Biochemist: The target is a thioesterase from Mycoplasmatota.

Target sequence: MKYEILLKDYPLITYDKIRYQDTDRQGHVNNANFPAFIETGRVELLYNPDKPLHHEDCHFVLAHISYDLLNEINYPGKVDIGARITKIGNSSIAFEHALFQNDVLVCKGTSVVVHVSKLTKKSVSLSEETKLYLSHFL

Starting binder: MKPFEDMTPEERREFLRERIERFRERFDDDIDFPLPPDPKRAREYTLDDGTTVTEFYYFDGDTLTGVFILFLYPQ

This is the structural model for those sequences.
């Protein structure tokens, strides 16, 4: 028996409001905008001011993103965004993403960010405290 | 360089392998992601900060079904 992918099964849930500028003349969201919706799904975790996950001199850079276009997204409305962590590397975090409109799965994707020094431009290890915290979102 | 869609299978494989190798060397971390199995189109461009972006596009017939993107940051 195969389970459907449901928004409620994701440990990280948020949404974006669809802007008119996101759409083509037919009212469908342009595929070039999916990375922005996917970004919303991870930045609330990565850049929460009450729980900073990066070192003072570091930030996260996007190394990879992929997404499958399963159904069209339509204006007006919102897109619901689920995310989970699939791998915690020494300096990297891999995510799985699922986007829904009106409870219909419209997009599945993955992304990877890397913890990088702003000064040296090289990868910097995540702290053990950060890795433990991130493990709650696997 | 000729368009990606005009490359032989061996040329496409080398195109992808070389970029994956540069990607892994750049971050020195074991980043795990699936390789694009058979994209029909690719697009490559350089951002103002020197980052090279390589995008791969997947189709079912004429319908776009997927996108796979790598970001190759300068050192």
């Amino acid at each position: 028996m195969k389970y459907e992918i449901l928004l409620k099964d994701y440990p990280l849930i948020t949404y974006d409001k669809i802007r008119y500028q996101d759409t083509d003349r037919q009212g469908h969201v342009n595929n070039a905008n999916f990375p922005a919706f996917i970004e919303t799904g991870r930045v609330e975790l990565l850049y929460n001011p009450d729980k900073p996950l990066h070192h003072e001199d570091c930030h996260f850079v996007l190394a990879h993103i992929s997404y499958d276009l399963l159904n069209e997204i339509n204006y007006p409305g919102k897109v619901d965004i689920g995310a989970r962590i699939t791998k915690i590397g020494n300096s990297s975090i891999a995510f799985e993403h699922a986007l829904f409109q009106n409870d219909v799965l419209v997009c599945k994707g993955t992304s990877v960010v890397v913890h990088v020094s702003k000064l040296t431009k090289k990868s910097v290890s995540l702290s053990e405290e950060t890795k433990l915290y991130l493990s709650h979102f696997l | 360089m000729k368009p990606f869609e005009d490359m032989t299978p061996e040329e496409r494989r080398e195109f992808l392998r070389e970029r994956i190798e540069r990607f892994r060397e750049r971050f020195d971390d074991d980043i795990d992601f699936p390789l694009p199995p058979d994209p029909k189109r690719a697009r490559e461009y350089t951002l103002d900060d020197g980052t090279t972006v390589t995008e791969f596009y997947y189709f079912d017939g004429d319908t776009l079904t997927g996108v796979f993107i790598l970001f190759l940051y300068p050192q």

Structural biologist: Every structure and every effect on binding discussed here is computed, not measured.

Biochemist: The first mutant combines D29→E and L64→D. The binder's loop residue D29 hydrogen-bonds to target S91 and S92, and its strand residue L64 rests against target N31 and L69. What happens?

Structural biologist: It ranks level with the start, which remains our template, the best design so far. E29 keeps the serine bonds and reaches target G89 and N90, while D64 only grazes L69. A gain and a loss may cancel.

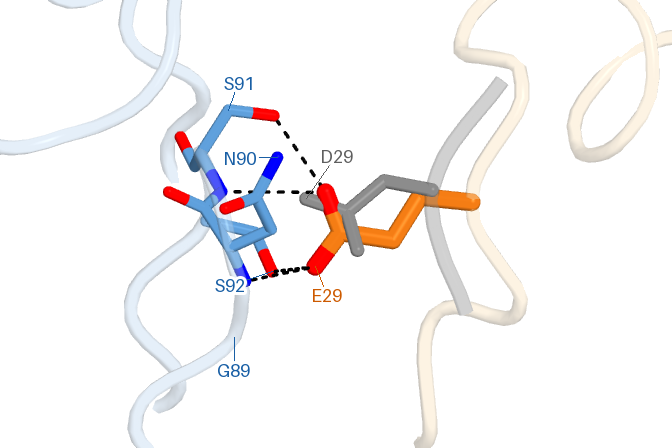
D29→E beside target G89 and N90 to S92, with the old side chain gray, the new one orange and target residues blue. Here and below, any dashes link polar atoms that lie close in one sampled model; the text counts only contacts that most of the models share.

Biochemist: And Y73→F? This loop tyrosine touches target V61 and L62 and hydrogen-bonds to the L62 backbone.

Structural biologist: The predicted effect is neutral. Phenylalanine loses the bond but adds target A63 and V114, perhaps an even trade.

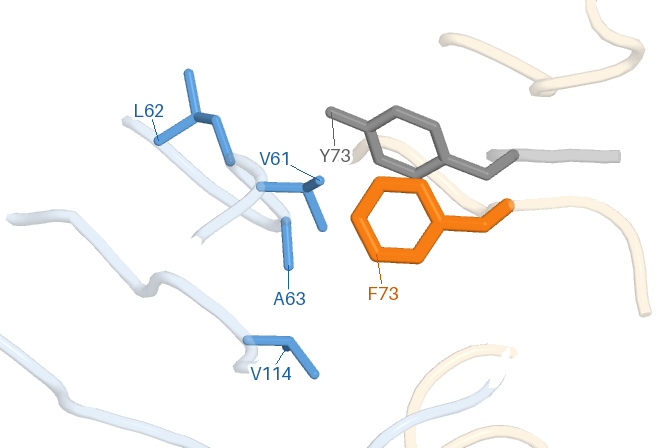
Y73→F with target V61, L62, A63 and V114.

Biochemist: What about F71→W, where the binder's strand lies against target L62 and A63 and pairs with the A63 backbone?

Structural biologist: The ranking holds. Tryptophan keeps those contacts and extends to target H64 and I65, so there seems to be room but little reward for filling it.

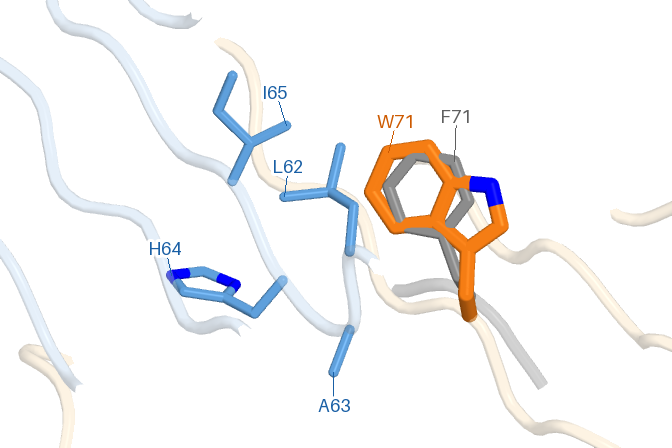
F71→W with target L62 through I65.

Biochemist: The binder's loop residue I31 touches target S92 and V112. How does I31→L fare?

Structural biologist: About the same. Leucine keeps only S92, suggesting that the V112 contact is dispensable.

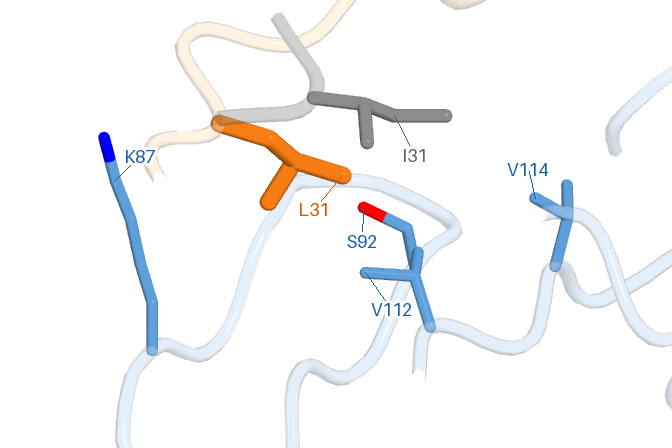
I31→L with target K87, S92, V112 and V114.

Biochemist: Take D29→V with T65→W. D29 has its serine bonds, and strand residue T65 pairs with the backbone of target L69.

Structural biologist: No change in binding is predicted. V29 merely touches target S92, while W65 meets target D68 and keeps the pairing, which needs no particular side chain.

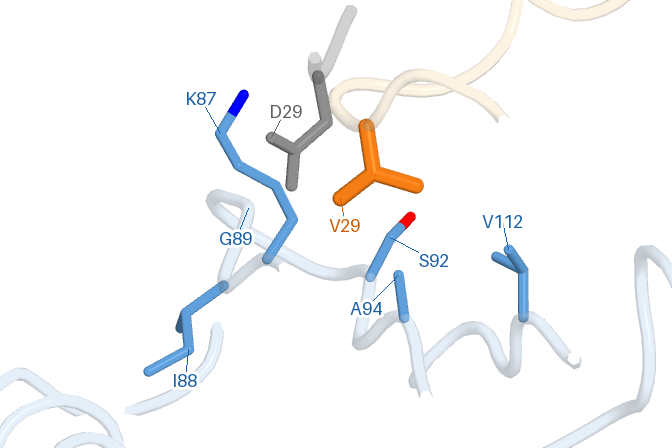
D29→V near target K87, G89, S92 and V112, with the old binder laid onto the new pose.

Biochemist: Does D29→Y alone, replacing that same serine-bonding aspartate, matter?

Structural biologist: It ranks alongside the template. The ring settles against target S92 and V112, possibly making up for the lost hydrogen bonds.

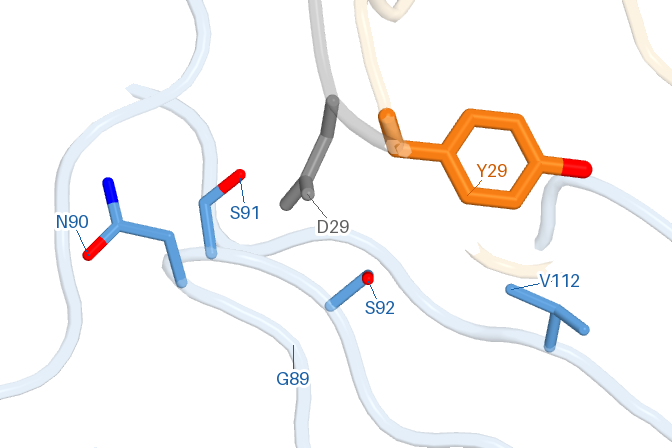
D29→Y with target G89, N90, S91, S92 and V112.

Biochemist: Next is D29→L with I69→N. Besides D29's bonds, that involves the binder's strand residue I69, which touches target I65 and bonds through its backbone to H64 and I65.

Structural biologist: The predicted effect is negligible. L29 scarcely reaches the target, but N69 preserves the isoleucine's contacts, probably because they depend mostly on the backbone.

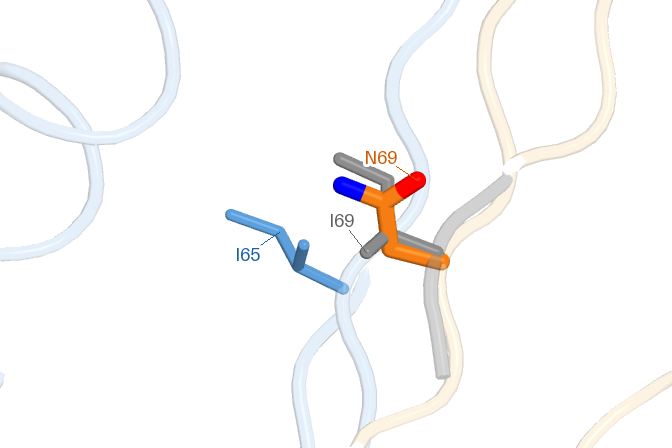
I69→N beside target I65.

Biochemist: Suppose I31→L comes with Y73→S, altering the contacts with target S92 and V112 and with V61 and L62.

Structural biologist: The rank stays about the same. Neither new residue holds a steady contact, and the binder's R26 loses its bond to target K121. The contacts don't explain this tolerance.

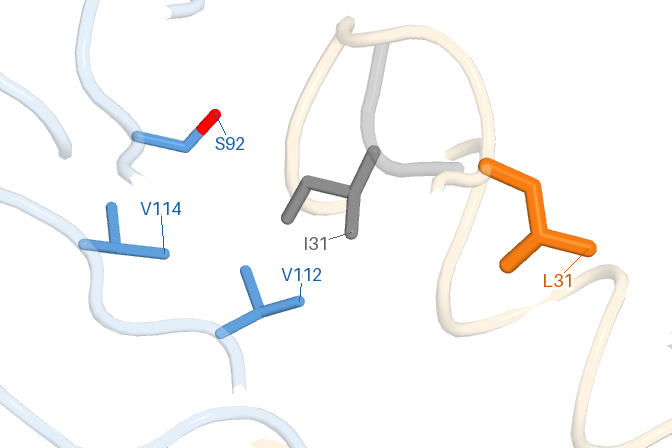
I31→L with target S92, V112 and V114.

Biochemist: And I31→L with F27→V? Near I31's site, the helix residue F27 covers target V61, A63 and V114, and its backbone bonds to S123.

Structural biologist: Expected binding is essentially unchanged. V27 retains only target V114, and L31 only V112. Full coverage of this hydrophobic patch appears unnecessary.

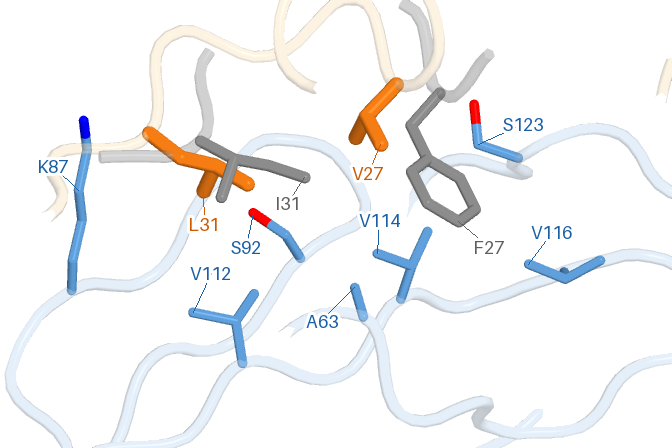
F27→V and I31→L with target A63, S92, V112, V114 and neighbors.

Biochemist: What of F23→W with F33→I? F23, in the helix, touches target A63, and F33, in the loop, touches target H64.

Structural biologist: This mutant ranks higher and becomes the template. W23 hydrogen-bonds to the target's A63 backbone and spreads over A63, H64 and V112, while I33 keeps H64. The indole, offering both a donor and more surface, is a plausible cause, but neither swap is isolated.

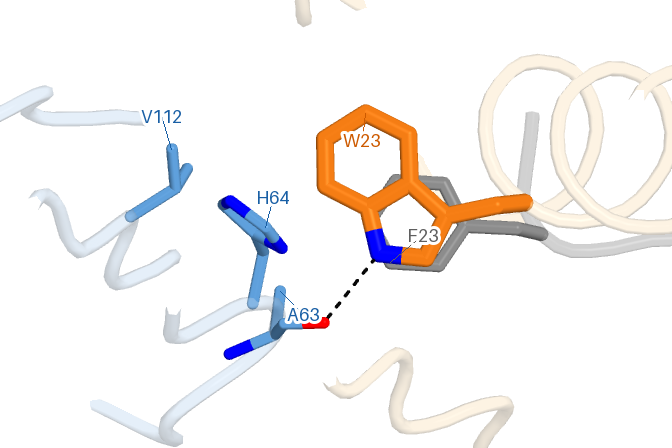
F23→W with target A63, H64 and V112.

Biochemist: Now F68→S and F71→I, both in the strand. F68 touches target H64 and S66, and F71 sits on target L62 and A63.

Structural biologist: It ties with the new template. S68 keeps only S66, while I71 retains the packing and backbone pairing. Neither ring seems essential.

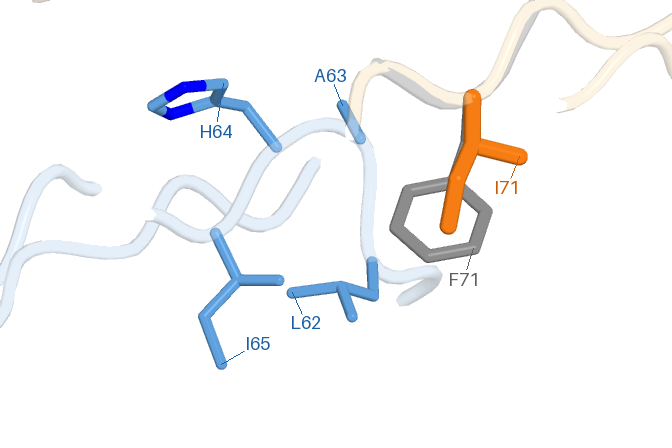
F71→I with target L62 through I65.

Biochemist: How about L64→P with L70→D? These strand leucines touch target N31 and L69, and target H64, respectively.

Structural biologist: It is expected to be a weaker binder. P64 hardly meets its partners, D70 hydrogen-bonds to H64, and the binder's W23 loses its bond to A63. Aspartate at 64 was tolerated earlier, so proline may be straining the strand, though the new charge at 70 could also be responsible.

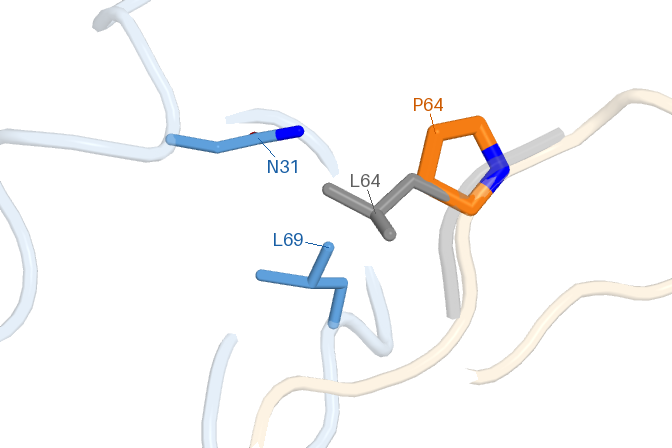
L64→P with target N31 and L69.

Biochemist: And T65→P alone, at the residue that pairs with target L69?

Structural biologist: The predicted effect is negative. A backbone bond to L69 survives, but the binder's L64 shifts from target N31 toward target L70 and N71. Since tryptophan was tolerated here, proline's rigid backbone and missing amide hydrogen probably disturb the pairing.

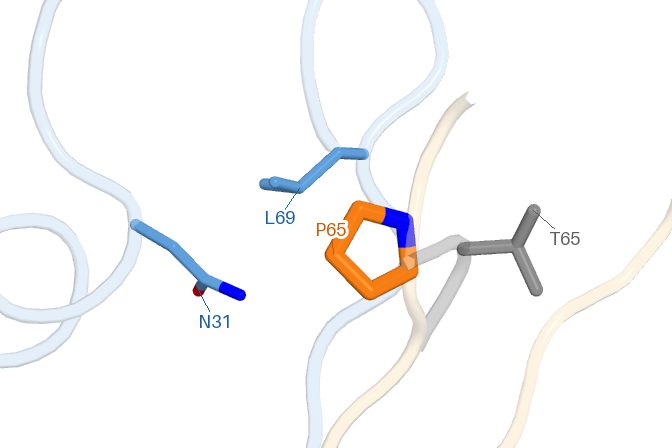
T65→P with target N31 and L69.

Biochemist: Consider I33→Y with G66→R. I33 touches target H64, and the strand's G66 only brushes target Y67 and D68.

Structural biologist: The rank hardly moves. Y33 keeps H64 and R66 forms a salt bridge with D68. However, the binder's W23 and I69 lose bonds to target A63 and H64, which may offset it.

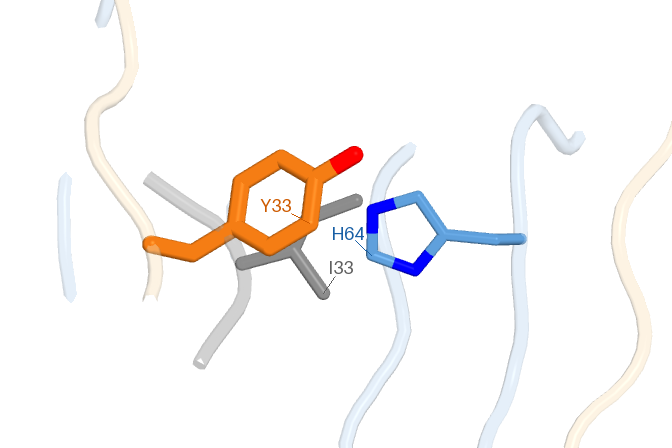
I33→Y beside target H64.

Biochemist: What does L70→V do to the binder's contact with target H64?

Structural biologist: The predicted effect is neutral. The shorter valine only skims target A63 and H64, so that contact probably contributes little.

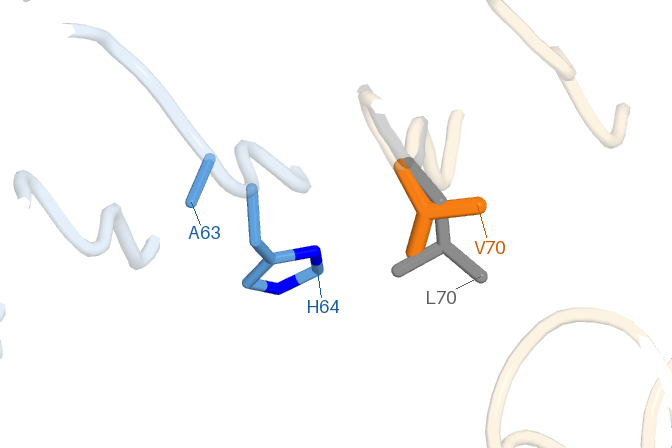
L70→V with target A63 and H64.

Biochemist: Then G66→K by itself, replacing the glycine near target Y67 and D68?

Structural biologist: A stronger binder is expected, and it becomes the template. K66 forms a salt bridge with target D68 and a hydrogen bond to target S66, and the binder's V67 gains a backbone bond to S66. Charge complementarity likely helps. Arginine also made the bridge, but it lacked the S66 bond and came with another swap.

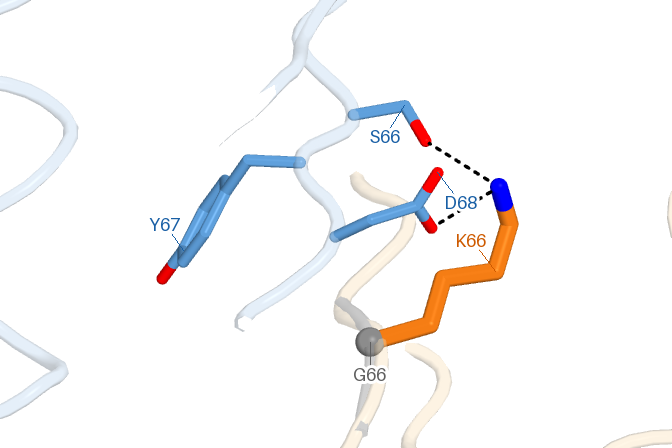
G66→K with target S66, Y67 and D68.

Biochemist: What about W23→P with D29→E? W23 engages target A63, H64 and V112, while D29 has no steady contact in this template.

Structural biologist: It ranks higher, so both swaps are carried forward. P23 barely reaches A63, but E29 hydrogen-bonds to target N90, S91 and S92, and the binder's F27 moves from A63 toward V61, V116 and S123. The longer acid may reconnect the loop, or the helix may sit differently. E29 brought no gain alongside L64→D, so neither swap gets sole credit.

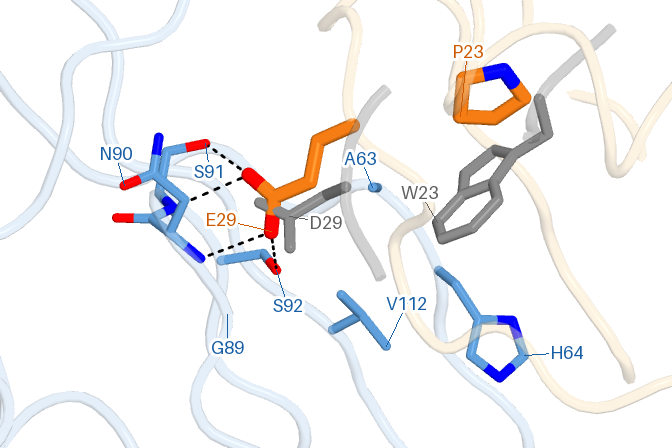
D29→E and W23→P with target A63, H64, N90 to S92 and V112.

Biochemist: And F71→Y with Y73→F? F71 touches target L62, A63 and I65, while Y73 touches V61 and bonds to L62.

Structural biologist: It ranks about the same, and the template stays. Y71 adds target H64, while F73 gives up L62 for V116 and K121, apparently exchanging contacts of similar worth.

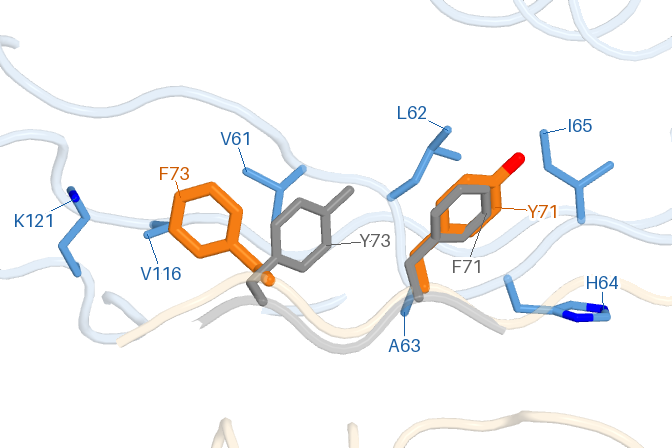
F71→Y and Y73→F with target V61 through I65, V116 and K121.

Biochemist: Which design is best overall?

Structural biologist: The one carrying F23→P, D29→E, F33→I and G66→K. It ranks far higher than the start, and its predicted interface is confident.

Final binder: MKPFEDMTPEERREFLRERIERPRERFDEDIDIPLPPDPKRAREYTLDDGTTVTEFYYFDGDTLTKVFILFLYPQ

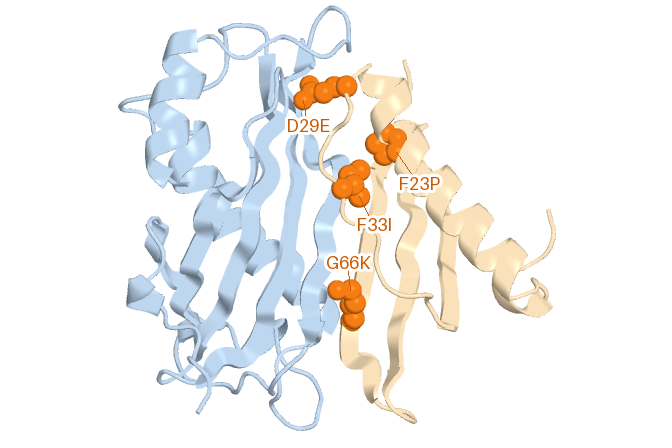
The final complex, target pale blue and binder pale orange, with side chains that differ from the start as orange spheres.

Biochemist: So what does this target want from a binder?

Structural biologist: The predictions favor a strand paired with the target's own, through binder positions 65, 67, 69 and 71 against target L69, Y67, I65 and A63. Side chains at 65, 69 and 71 can vary. The clearest single gain is lysine at binder position 66, facing target D68 and S66.

In the best design, glutamate at 29 bonds to the target's N90 to S92 loop, and F27, I31 and Y73 cover the hydrophobic surface around target V61, L62, V114 and V116, although smaller residues were tolerated there. Position 23 needs no large ring in that setting, and extra bulk at 71 brings no predicted benefit. Avoid proline in the pairing strand, at 65 and possibly 64, and be cautious with aspartate at 70.